User: Which surface does this minibinder cover on its target, 6-pyruvoyl tetrahydrobiopterin synthase from Varanus komodoensis?

Target: MRRAHARCHSAGARRPRASQGMAPPLRPAGPRRLARVTRSLSFSASHRLHSKLLSDEENQKLFGKCNNPNGHGHNYKVEVTVRGEIDPTTGMVINLADLKDHLEEAIMQPLDHKNLDKDVPYFADVVSTTENVAVFIWGNLLKHLPEGSLYKVKIYETDKNSVVYKGEEK

Starting binder: GIYEELKELAKKLKTPRLRKKAEKWIEKGEKKGIKASEKFKKRFERYGKREKNDQQIYFILYFFAESIQ

Computed backbone of the complex, before any changes:
Amino acid sequence: MRRAHARCHSAGARRPRASQGMAPPLRPAGPRRLARVTRSLSFSASHRLHSKLLSDEENQKLFGKCNNPNGHGHNYKVEVTVRGEIDPTTGMVINLADLKDHLEEAIMQPLDHKNLDKDVPYFADVVSTTENVAVFIWGNLLKHLPEGSLYKVKIYETDKNSVVYKGEEK
Amino acid sequence: GIYEELKELAKKLKTPRLRKKAEKWIEKGEKKGIKASEKFKKRFERYGKREKNDQQIYFILYFFAESIQ
Repeated sequence: MRRAHARCHSAGARRPRASQGMAPPLRPAGPRRLARVTRSLSFSASHRLHSKLLSDEENQKLFGKCNNPNGHGHNYKVEVTVRGEIDPTTGMVINLADLKDHLEEAIMQPLDHKNLDKDVPYFADVVSTTENVAVFIWGNLLKHLPEGSLYKVKIYETDKNSVVYKGEEK
Repeated sequence: GIYEELKELAKKLKTPRLRKKAEKWIEKGEKKGIKASEKFKKRFERYGKREKNDQQIYFILYFFAESIQ
């Protein structure tokens, strides 16, 4: 049975007072406080760097040891950042229990303890580089997160190698 | 509608294997009368009219197929 998690976020917002002698506004106006919330998790997966658009010789020359047909693995760390207004009633940008569940569904369930190329249909036809894993996770997260809230996906393939994706296409 | 737009996008896939997969996804959804989600429609509009490579097109159509599961 999972333990209940306490909320640790602080909330400092107070309701504005309406001016005396004027009709109250239909909703509060003015800028709201924005914050970024990050949750991280780790998953383990194996893969091979191989493009179906290249010959075997081209793949070997390009990917070297990472093209070994037996594959290799990483312990990936993923940081997911959501941005939004701090709700003046709840003090939250997003419910962290919900965020935890979204990350479980978008990242752990499809990727953890998988061979990316053989077990994840997307990667049967897309090379499973860390960049493309970030894009895939981004796509999965969009299904669950509030519109416009997904800010950044950062993935560490190793302690030294990381990728940031922020949904940009040019 | 949106199914016509998705079919036009799938025709732009240069890799025959990807095009065949995407066309099957679109046909299945259309035959079942499944409506695209509002979340997908909003994202689809944001992709703009710029020419897209196969990976960009495939990403869009893959997540369309996921959205109608």

Advisor: It covers a largely helical patch from target Pro121 to Glu147. All structures and binding effects described here are computed, not measured.

On binder helix 4, Tyr58, Phe59, Tyr62 and Phe63 cover the area around target Tyr122, Phe136 and Gly139, while Glu66 pairs with target Lys143. Arg17 and Lys21 on helix 2 form salt bridges with target Asp125, and helix 3 runs past target Leu142 and Glu147.

User: What do the binder edits Gln55His and Phe59Tyr do in the first trial?

Advisor: The variant is predicted to bind far worse. Phe59 originally rests against target Tyr122, Val135 and Gly139, while Gln55 only grazes the surface. An added hydroxyl may fit poorly in that nonpolar spot, but no reliable pose emerges to confirm this.

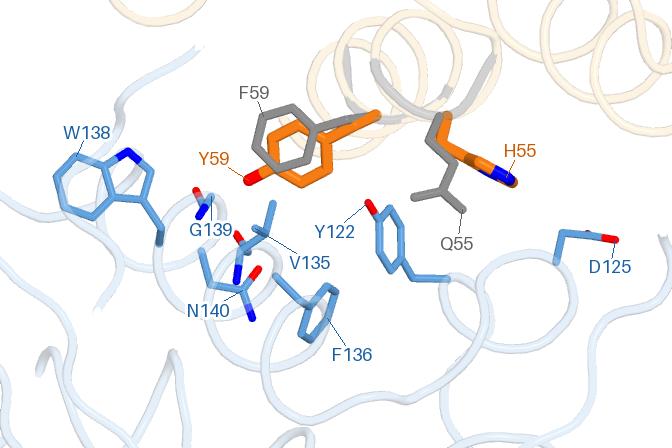
Phe59Tyr and Gln55His overlaid on the earlier pose near target Tyr122, Val135 and Gly139, with old side chains gray, new ones orange and target residues blue. The close-ups each come from a single predicted structure, whose polar contacts are dashed; the text goes by what most predictions agree on, which may be fewer bonds.

User: What about Lys21Ile, Lys39Glu and Phe63Lys?

Advisor: Predicted affinity decreases sharply. The binder cannot be placed with confidence. The edits remove Lys21's bridge to target Asp125, Lys39's hydrogen bonds to the target backbone, and Phe63's ring against target Phe136. Any of these losses could matter.

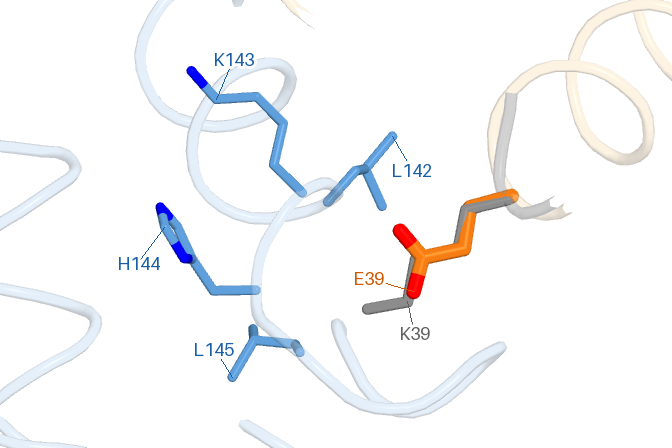
Lys39Glu overlaid on the earlier pose, near target Lys143 and Leu145.

User: And Lys21Tyr, Arg50Val and Phe59Arg?

Advisor: This trial scores far below the starting baseline. Its pose is uncertain. Arg50 has little contact to lose, so likelier causes are the missing bridge to target Asp125 and a charge placed where Phe59 meets nonpolar surface.

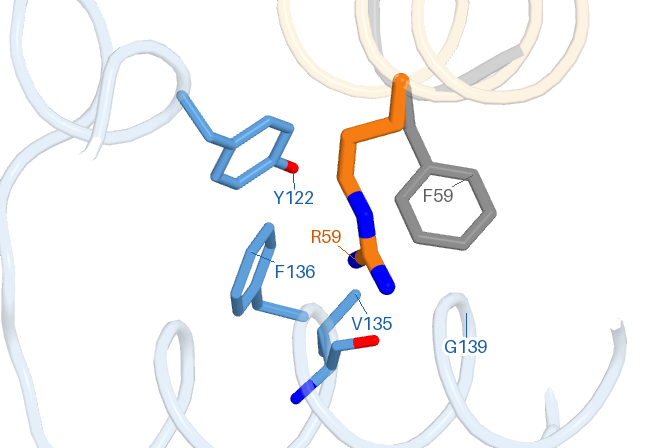
Phe59Arg overlaid on the earlier pose, near target Tyr122, Val135 and Gly139.

User: How does Lys21Ala with Tyr58Phe fare?

Advisor: The pair is predicted to be very damaging. No dependable pose results. Alanine cannot bridge to target Asp125, and the ring lying on target Tyr122 and Val126 loses its hydroxyl. The two effects cannot be separated.

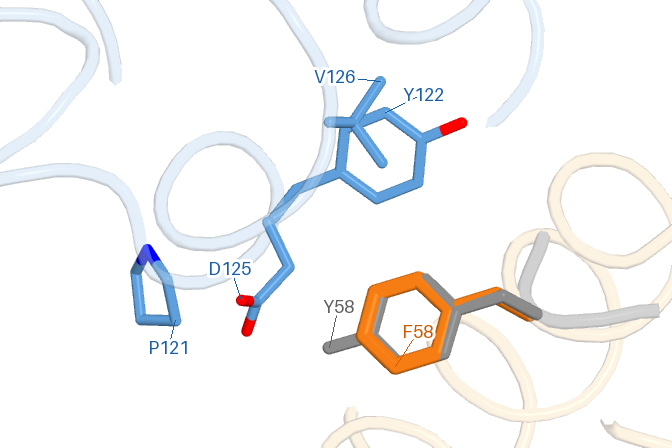
Tyr58Phe beside target Tyr122 and Val126.

User: What happens with Arg43Phe, Phe44Tyr and Gln55Leu?

Advisor: Predicted affinity increases, and all three edits enter the baseline. Phe43 trades arginine's hydrogen bond to the backbone of target Leu142 for packing across Leu142 and Lys143. Leu55 settles on target Val126, which glutamine only brushes, while position 44 has no steady contact either way. Better nonpolar packing plausibly helps.

The binder also shifts, bringing Tyr47 onto target Leu142 and Arg50 into a salt bridge with target Glu147, while Phe59 leaves target Val135 and Phe63 leaves target Phe136.

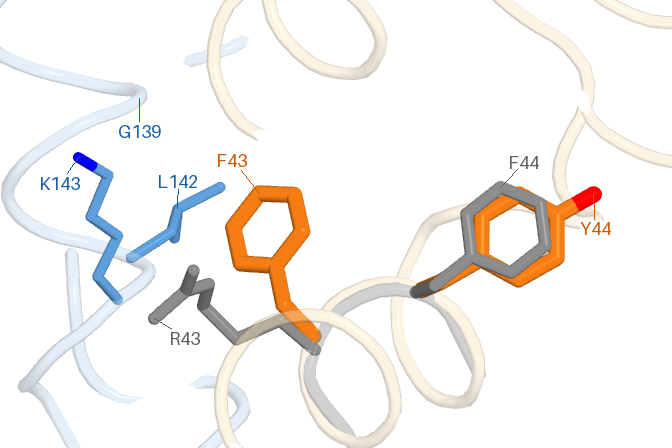
Arg43Phe and Phe44Tyr with target Leu142 and Lys143, the old binder overlaid on the new pose.

User: From there, what do Lys39Arg, Leu55Ser and Gln56Asn do?

Advisor: The design is predicted to bind much worse. Small, polar Ser55 gives up target Val126, a likely cause, since Asn56 keeps glutamine's hydrogen bond to target Glu169 and position 39 stays marginal. The pose also moves, breaking Arg50's bridge to target Glu147.

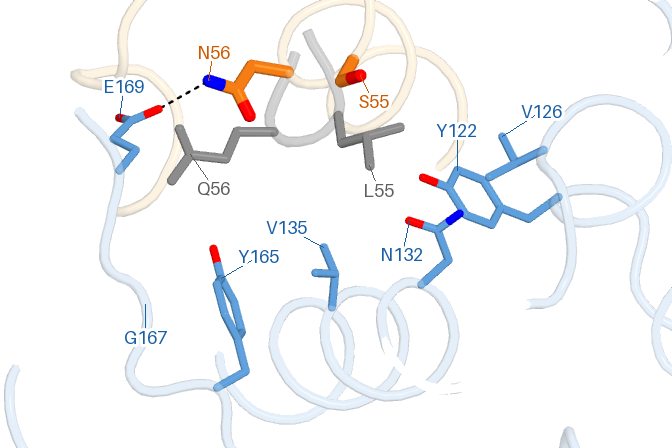
Gln56Asn and Leu55Ser near target Val126 and Glu169.

User: How about Arg17Lys, Lys21Ile and Tyr47Asp?

Advisor: That combination scores far below the baseline. Lys17 preserves a salt bridge with target Asp125, but Ile21 can only lean against it. Asp47 nearly loses target Leu142, and Arg50 parts from target Glu147. These losses seem more important than the conservative edit at 17.

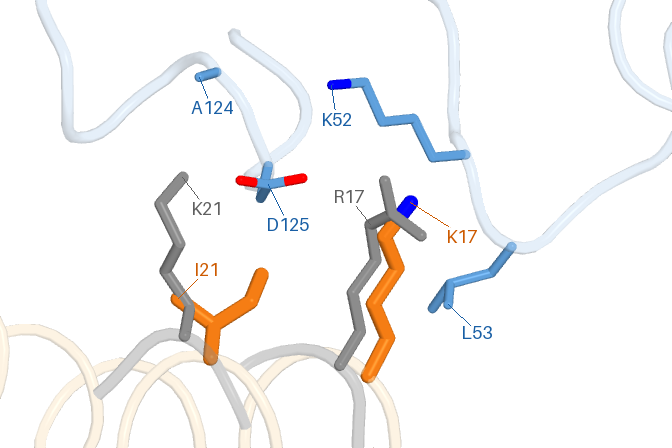
Arg17Lys and Lys21Ile near target Lys52, Leu53 and Asp125.

User: What comes of Lys21His, Phe63Trp and Glu66Gln?

Advisor: Predicted affinity decreases steeply. The edits remove charged partners for target Asp125 and Lys143 and enlarge the ring beside the latter. Weaker charge pairing is a reasonable guess, though there is no trustworthy pose to inspect.

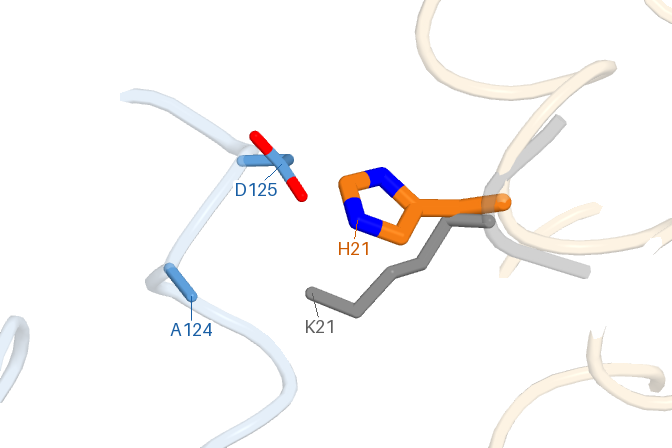
Lys21His beside target Ala124 and Asp125.

User: And Arg17Ser with Tyr47Ile?

Advisor: This variant is predicted to bind worse. Serine appears too short to replace arginine's bridge to target Asp125 or its packing on target Lys52 and Leu53. Ile47 loses target Leu142, and Arg50's bridge also goes. New hydrogen bonds from Arg46 to the target backbone apparently fail to compensate.

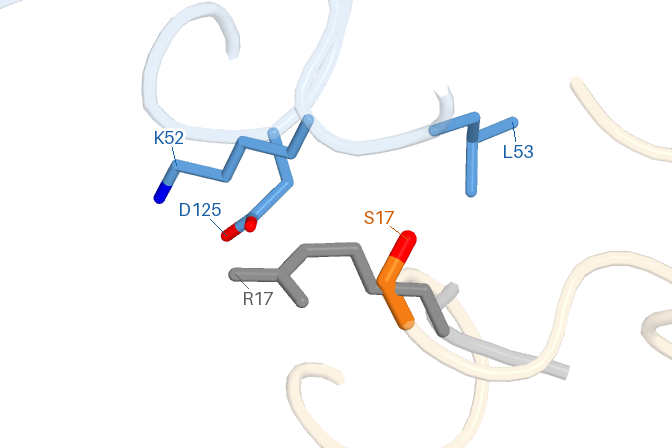
Arg17Ser near target Lys52, Leu53 and Asp125.

User: What do Glu51Ala and Phe63Tyr do?

Advisor: The design scores above the baseline and replaces it. Local contacts do not explain why: loop position 51 has no steady partner, and either ring at 63 lies against target Lys143. Elsewhere, Arg46 gains a salt bridge with target Glu147 and Arg17 adds packing on target Asp125, which may contribute.

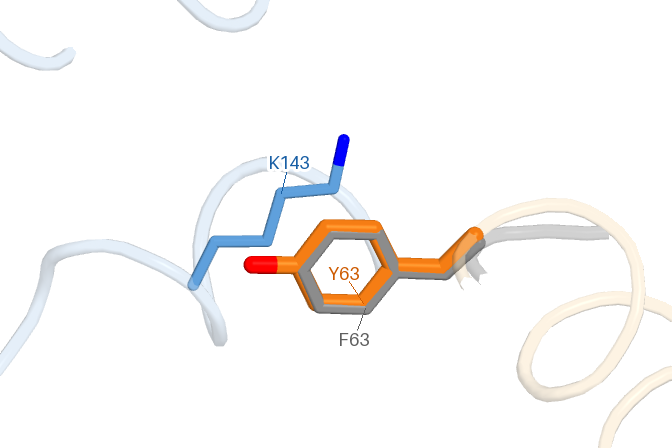
Phe63Tyr beside target Lys143.

User: How do Arg17Trp, Tyr58Asn and Tyr63Phe compare with that?

Advisor: Together they are predicted to be highly damaging. Trp17 touches target Asp125 without arginine's charge pairing, and Asn58 keeps target Val126 but loses Tyr122, suggesting that the ring at 58 matters. Phe63 still meets target Lys143, though it undoes part of the previous trial.

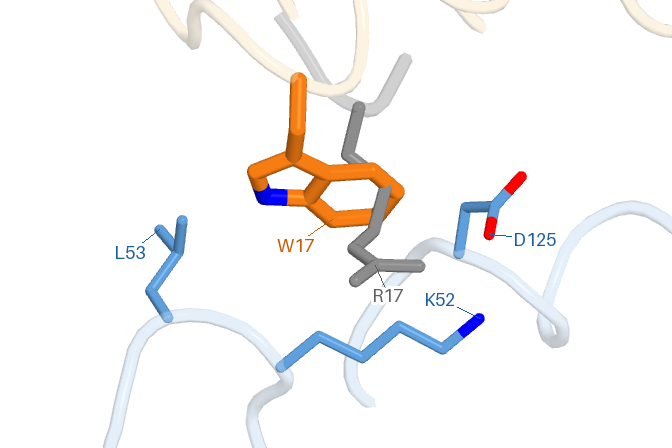
Arg17Trp near target Lys52, Leu53 and Asp125.

User: What about Arg17Glu, Tyr63Glu and Glu66Arg?

Advisor: The result is predicted to bind far worse. Glu17 loses the bridge to target Asp125, and Arg66 puts a positive charge beside target Lys143, which Phe59 no longer touches. Glu63 gains a bridge to that lysine, but the charge reversals probably outweigh it.

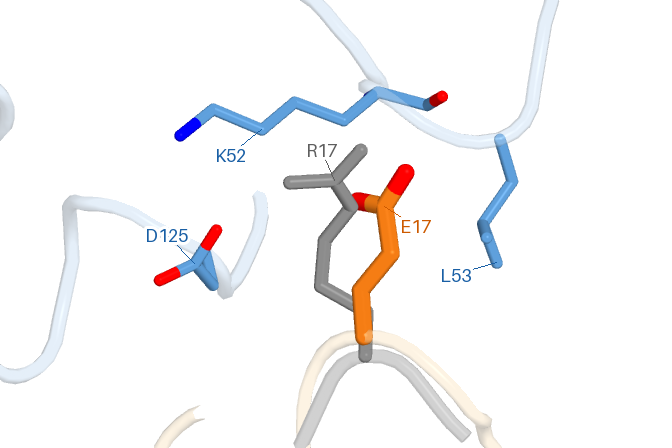
Arg17Glu with target Lys52, Leu53 and Asp125.

User: And Leu18Met, Tyr47Gly and Leu55Phe?

Advisor: There is a large decrease in predicted affinity. Met18 loses leucine's packing on target Asp125, and Gly47 has no side chain to cover target Leu142 and may loosen its helix. The bulkier Phe55 meets target Asn132 instead of Val126. Arg46's bridge to target Glu147 also disappears.

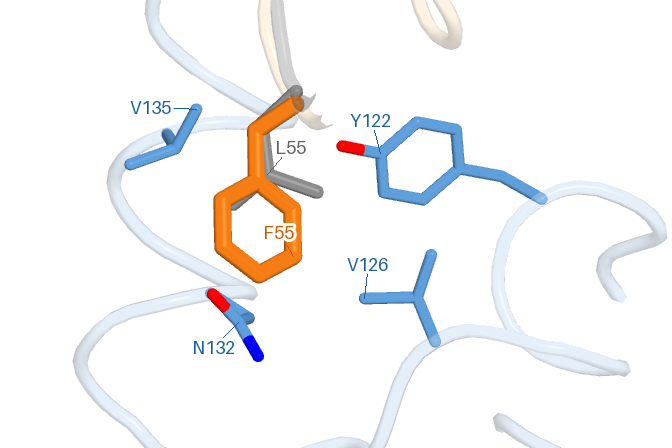
Leu55Phe near target Val126 and Asn132.

User: What happens with Arg17Gln, Leu18Tyr and Leu55Met?

Advisor: These edits are predicted to be tolerated, scoring about level with the baseline, and are not carried forward. Gln17 replaces the salt bridge to target Asp125 with a hydrogen bond, Tyr18 extends from target Asp125 to Val126, and Met55 keeps leucine's contact there. Such similar contacts may suffice, even though Gln56 lets go of target Glu169.

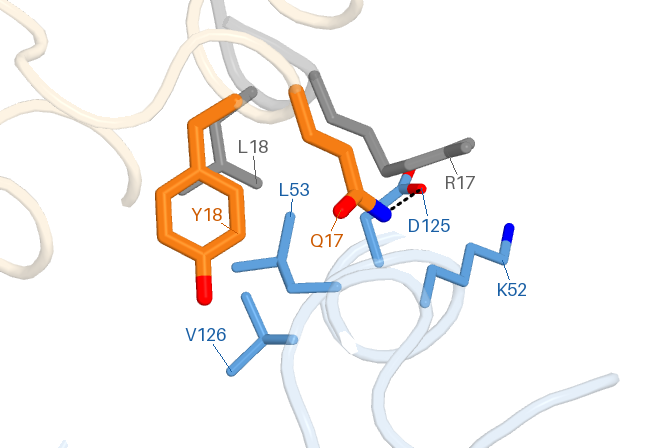
Arg17Gln and Leu18Tyr near target Lys52, Asp125 and Val126.

User: How do Leu18Ile, Arg50Ile and Tyr62Phe fare?

Advisor: The variant scores below the baseline. Ile18 only skims target Asp125, Ile50 cannot bridge to target Glu147, and Phe62 holds target Pro121 and Tyr122 but loses Phe136. Each loss could contribute, despite Leu55 newly reaching target Val135.

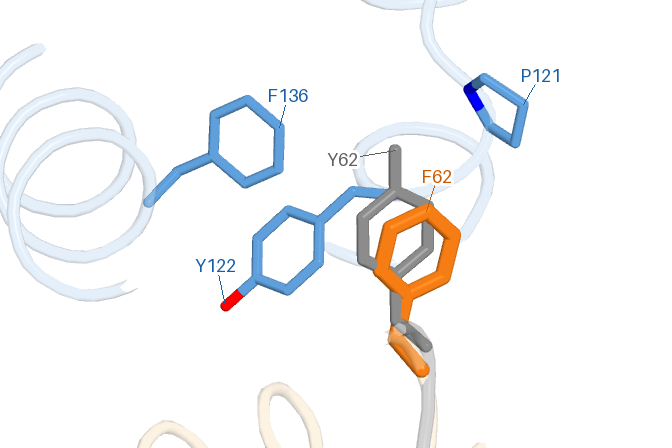
Tyr62Phe with target Pro121, Tyr122 and Phe136.

User: What about Lys39Gly, Tyr58Gln and Phe59Ala?

Advisor: They are predicted to be severely damaging. No convincing pose remains. In the baseline, Phe59 spans target Tyr122, Phe136, Gly139, Asn140 and Lys143, with Tyr58 alongside. Removing both rings probably hollows out the interface, while Gly39 forfeits the side chain touching target Lys143.

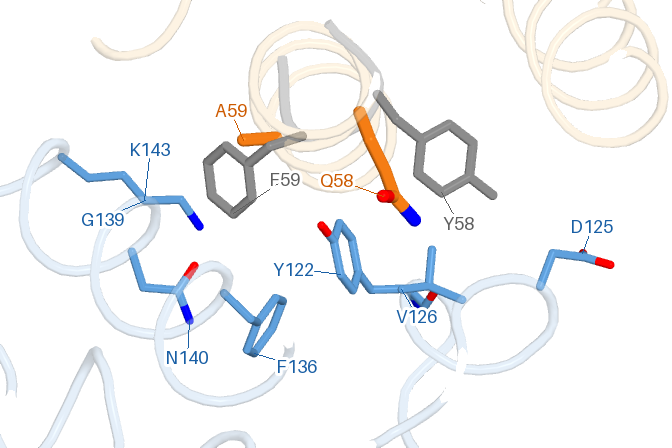
Phe59Ala and Tyr58Gln overlaid on the earlier pose, near target Tyr122, Val126 and Phe136.

User: And Arg17Ile, Leu55Ile and Phe59Leu?

Advisor: This design is predicted to bind much worse. Leu59 keeps target Tyr122 and Phe136 but misses Gly139, Asn140 and Lys143, suggesting that leucine lacks the ring's reach. Ile55 keeps target Val126 and adds Val135. Ile17 loses the bridge to target Asp125, so the cost may be shared.

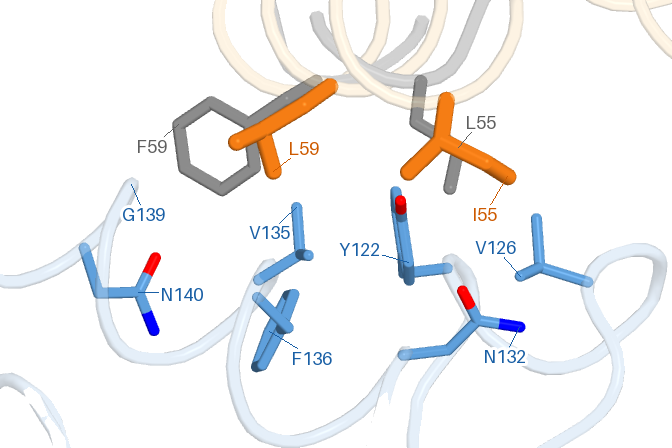
Phe59Leu and Leu55Ile near target Tyr122, Val126, Val135 and Phe136.

User: What do Arg50Leu and Phe59Thr do?

Advisor: Predicted affinity decreases greatly. Thr59 offers a hydrogen bond to target Tyr122 in place of broad aromatic packing, probably a poor exchange, and Leu50 gives up the salt bridge with target Glu147.

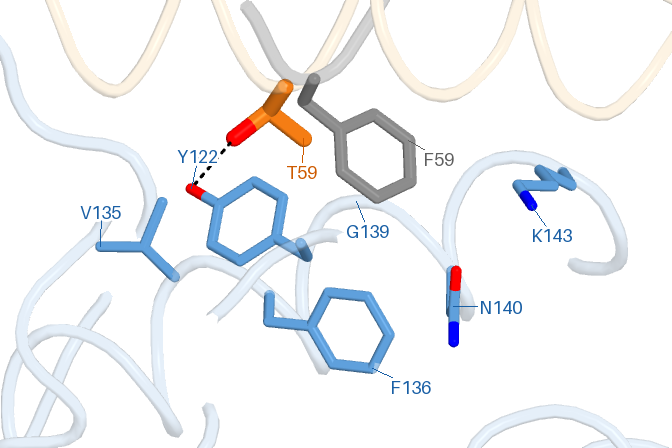
Phe59Thr near target Tyr122, Phe136 and Gly139.

User: Which design is best overall?

Advisor: The baseline carrying Arg43Phe, Phe44Tyr, Glu51Ala, Gln55Leu and Phe63Tyr, which is predicted to bind far better than the start and has a confidently modelled interface.

Final binder: GIYEELKELAKKLKTPRLRKKAEKWIEKGEKKGIKASEKFKKFYERYGKRAKNDLQIYFILYYFAESIQ

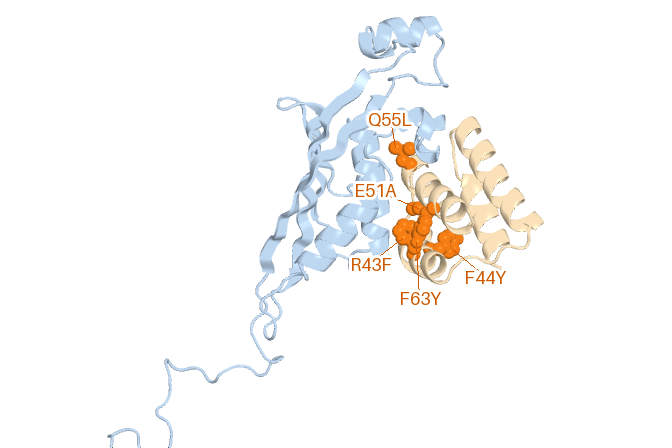
The final complex, with the target pale blue, the binder pale orange and side chains that differ from the start as orange spheres.

User: What does this target want from a binder?

Advisor: The predictions favor an aromatic center flanked by matched charges, though every trial combines edits, so single-position preferences are inferences. Binder Tyr58, Phe59 and Tyr62 cover the area around target Tyr122 and Phe136. Around them, the predictions favor leucine or perhaps methionine at 55 for target Val126, and rings at 43, 47 and 63 for target Leu142 and Lys143.

At the rim, they favor Lys21 and Arg17 facing target Asp125, Arg46 and Arg50 facing target Glu147, and Glu66 facing target Lys143. Glutamine at 17 appears acceptable alongside Tyr18 and Met55. They disfavor reversing the charges at 17 and 66, shrinking the side chains at 47, 55 or 58, and replacing Lys21 or Phe59, since every variant lacking either is predicted to bind far worse.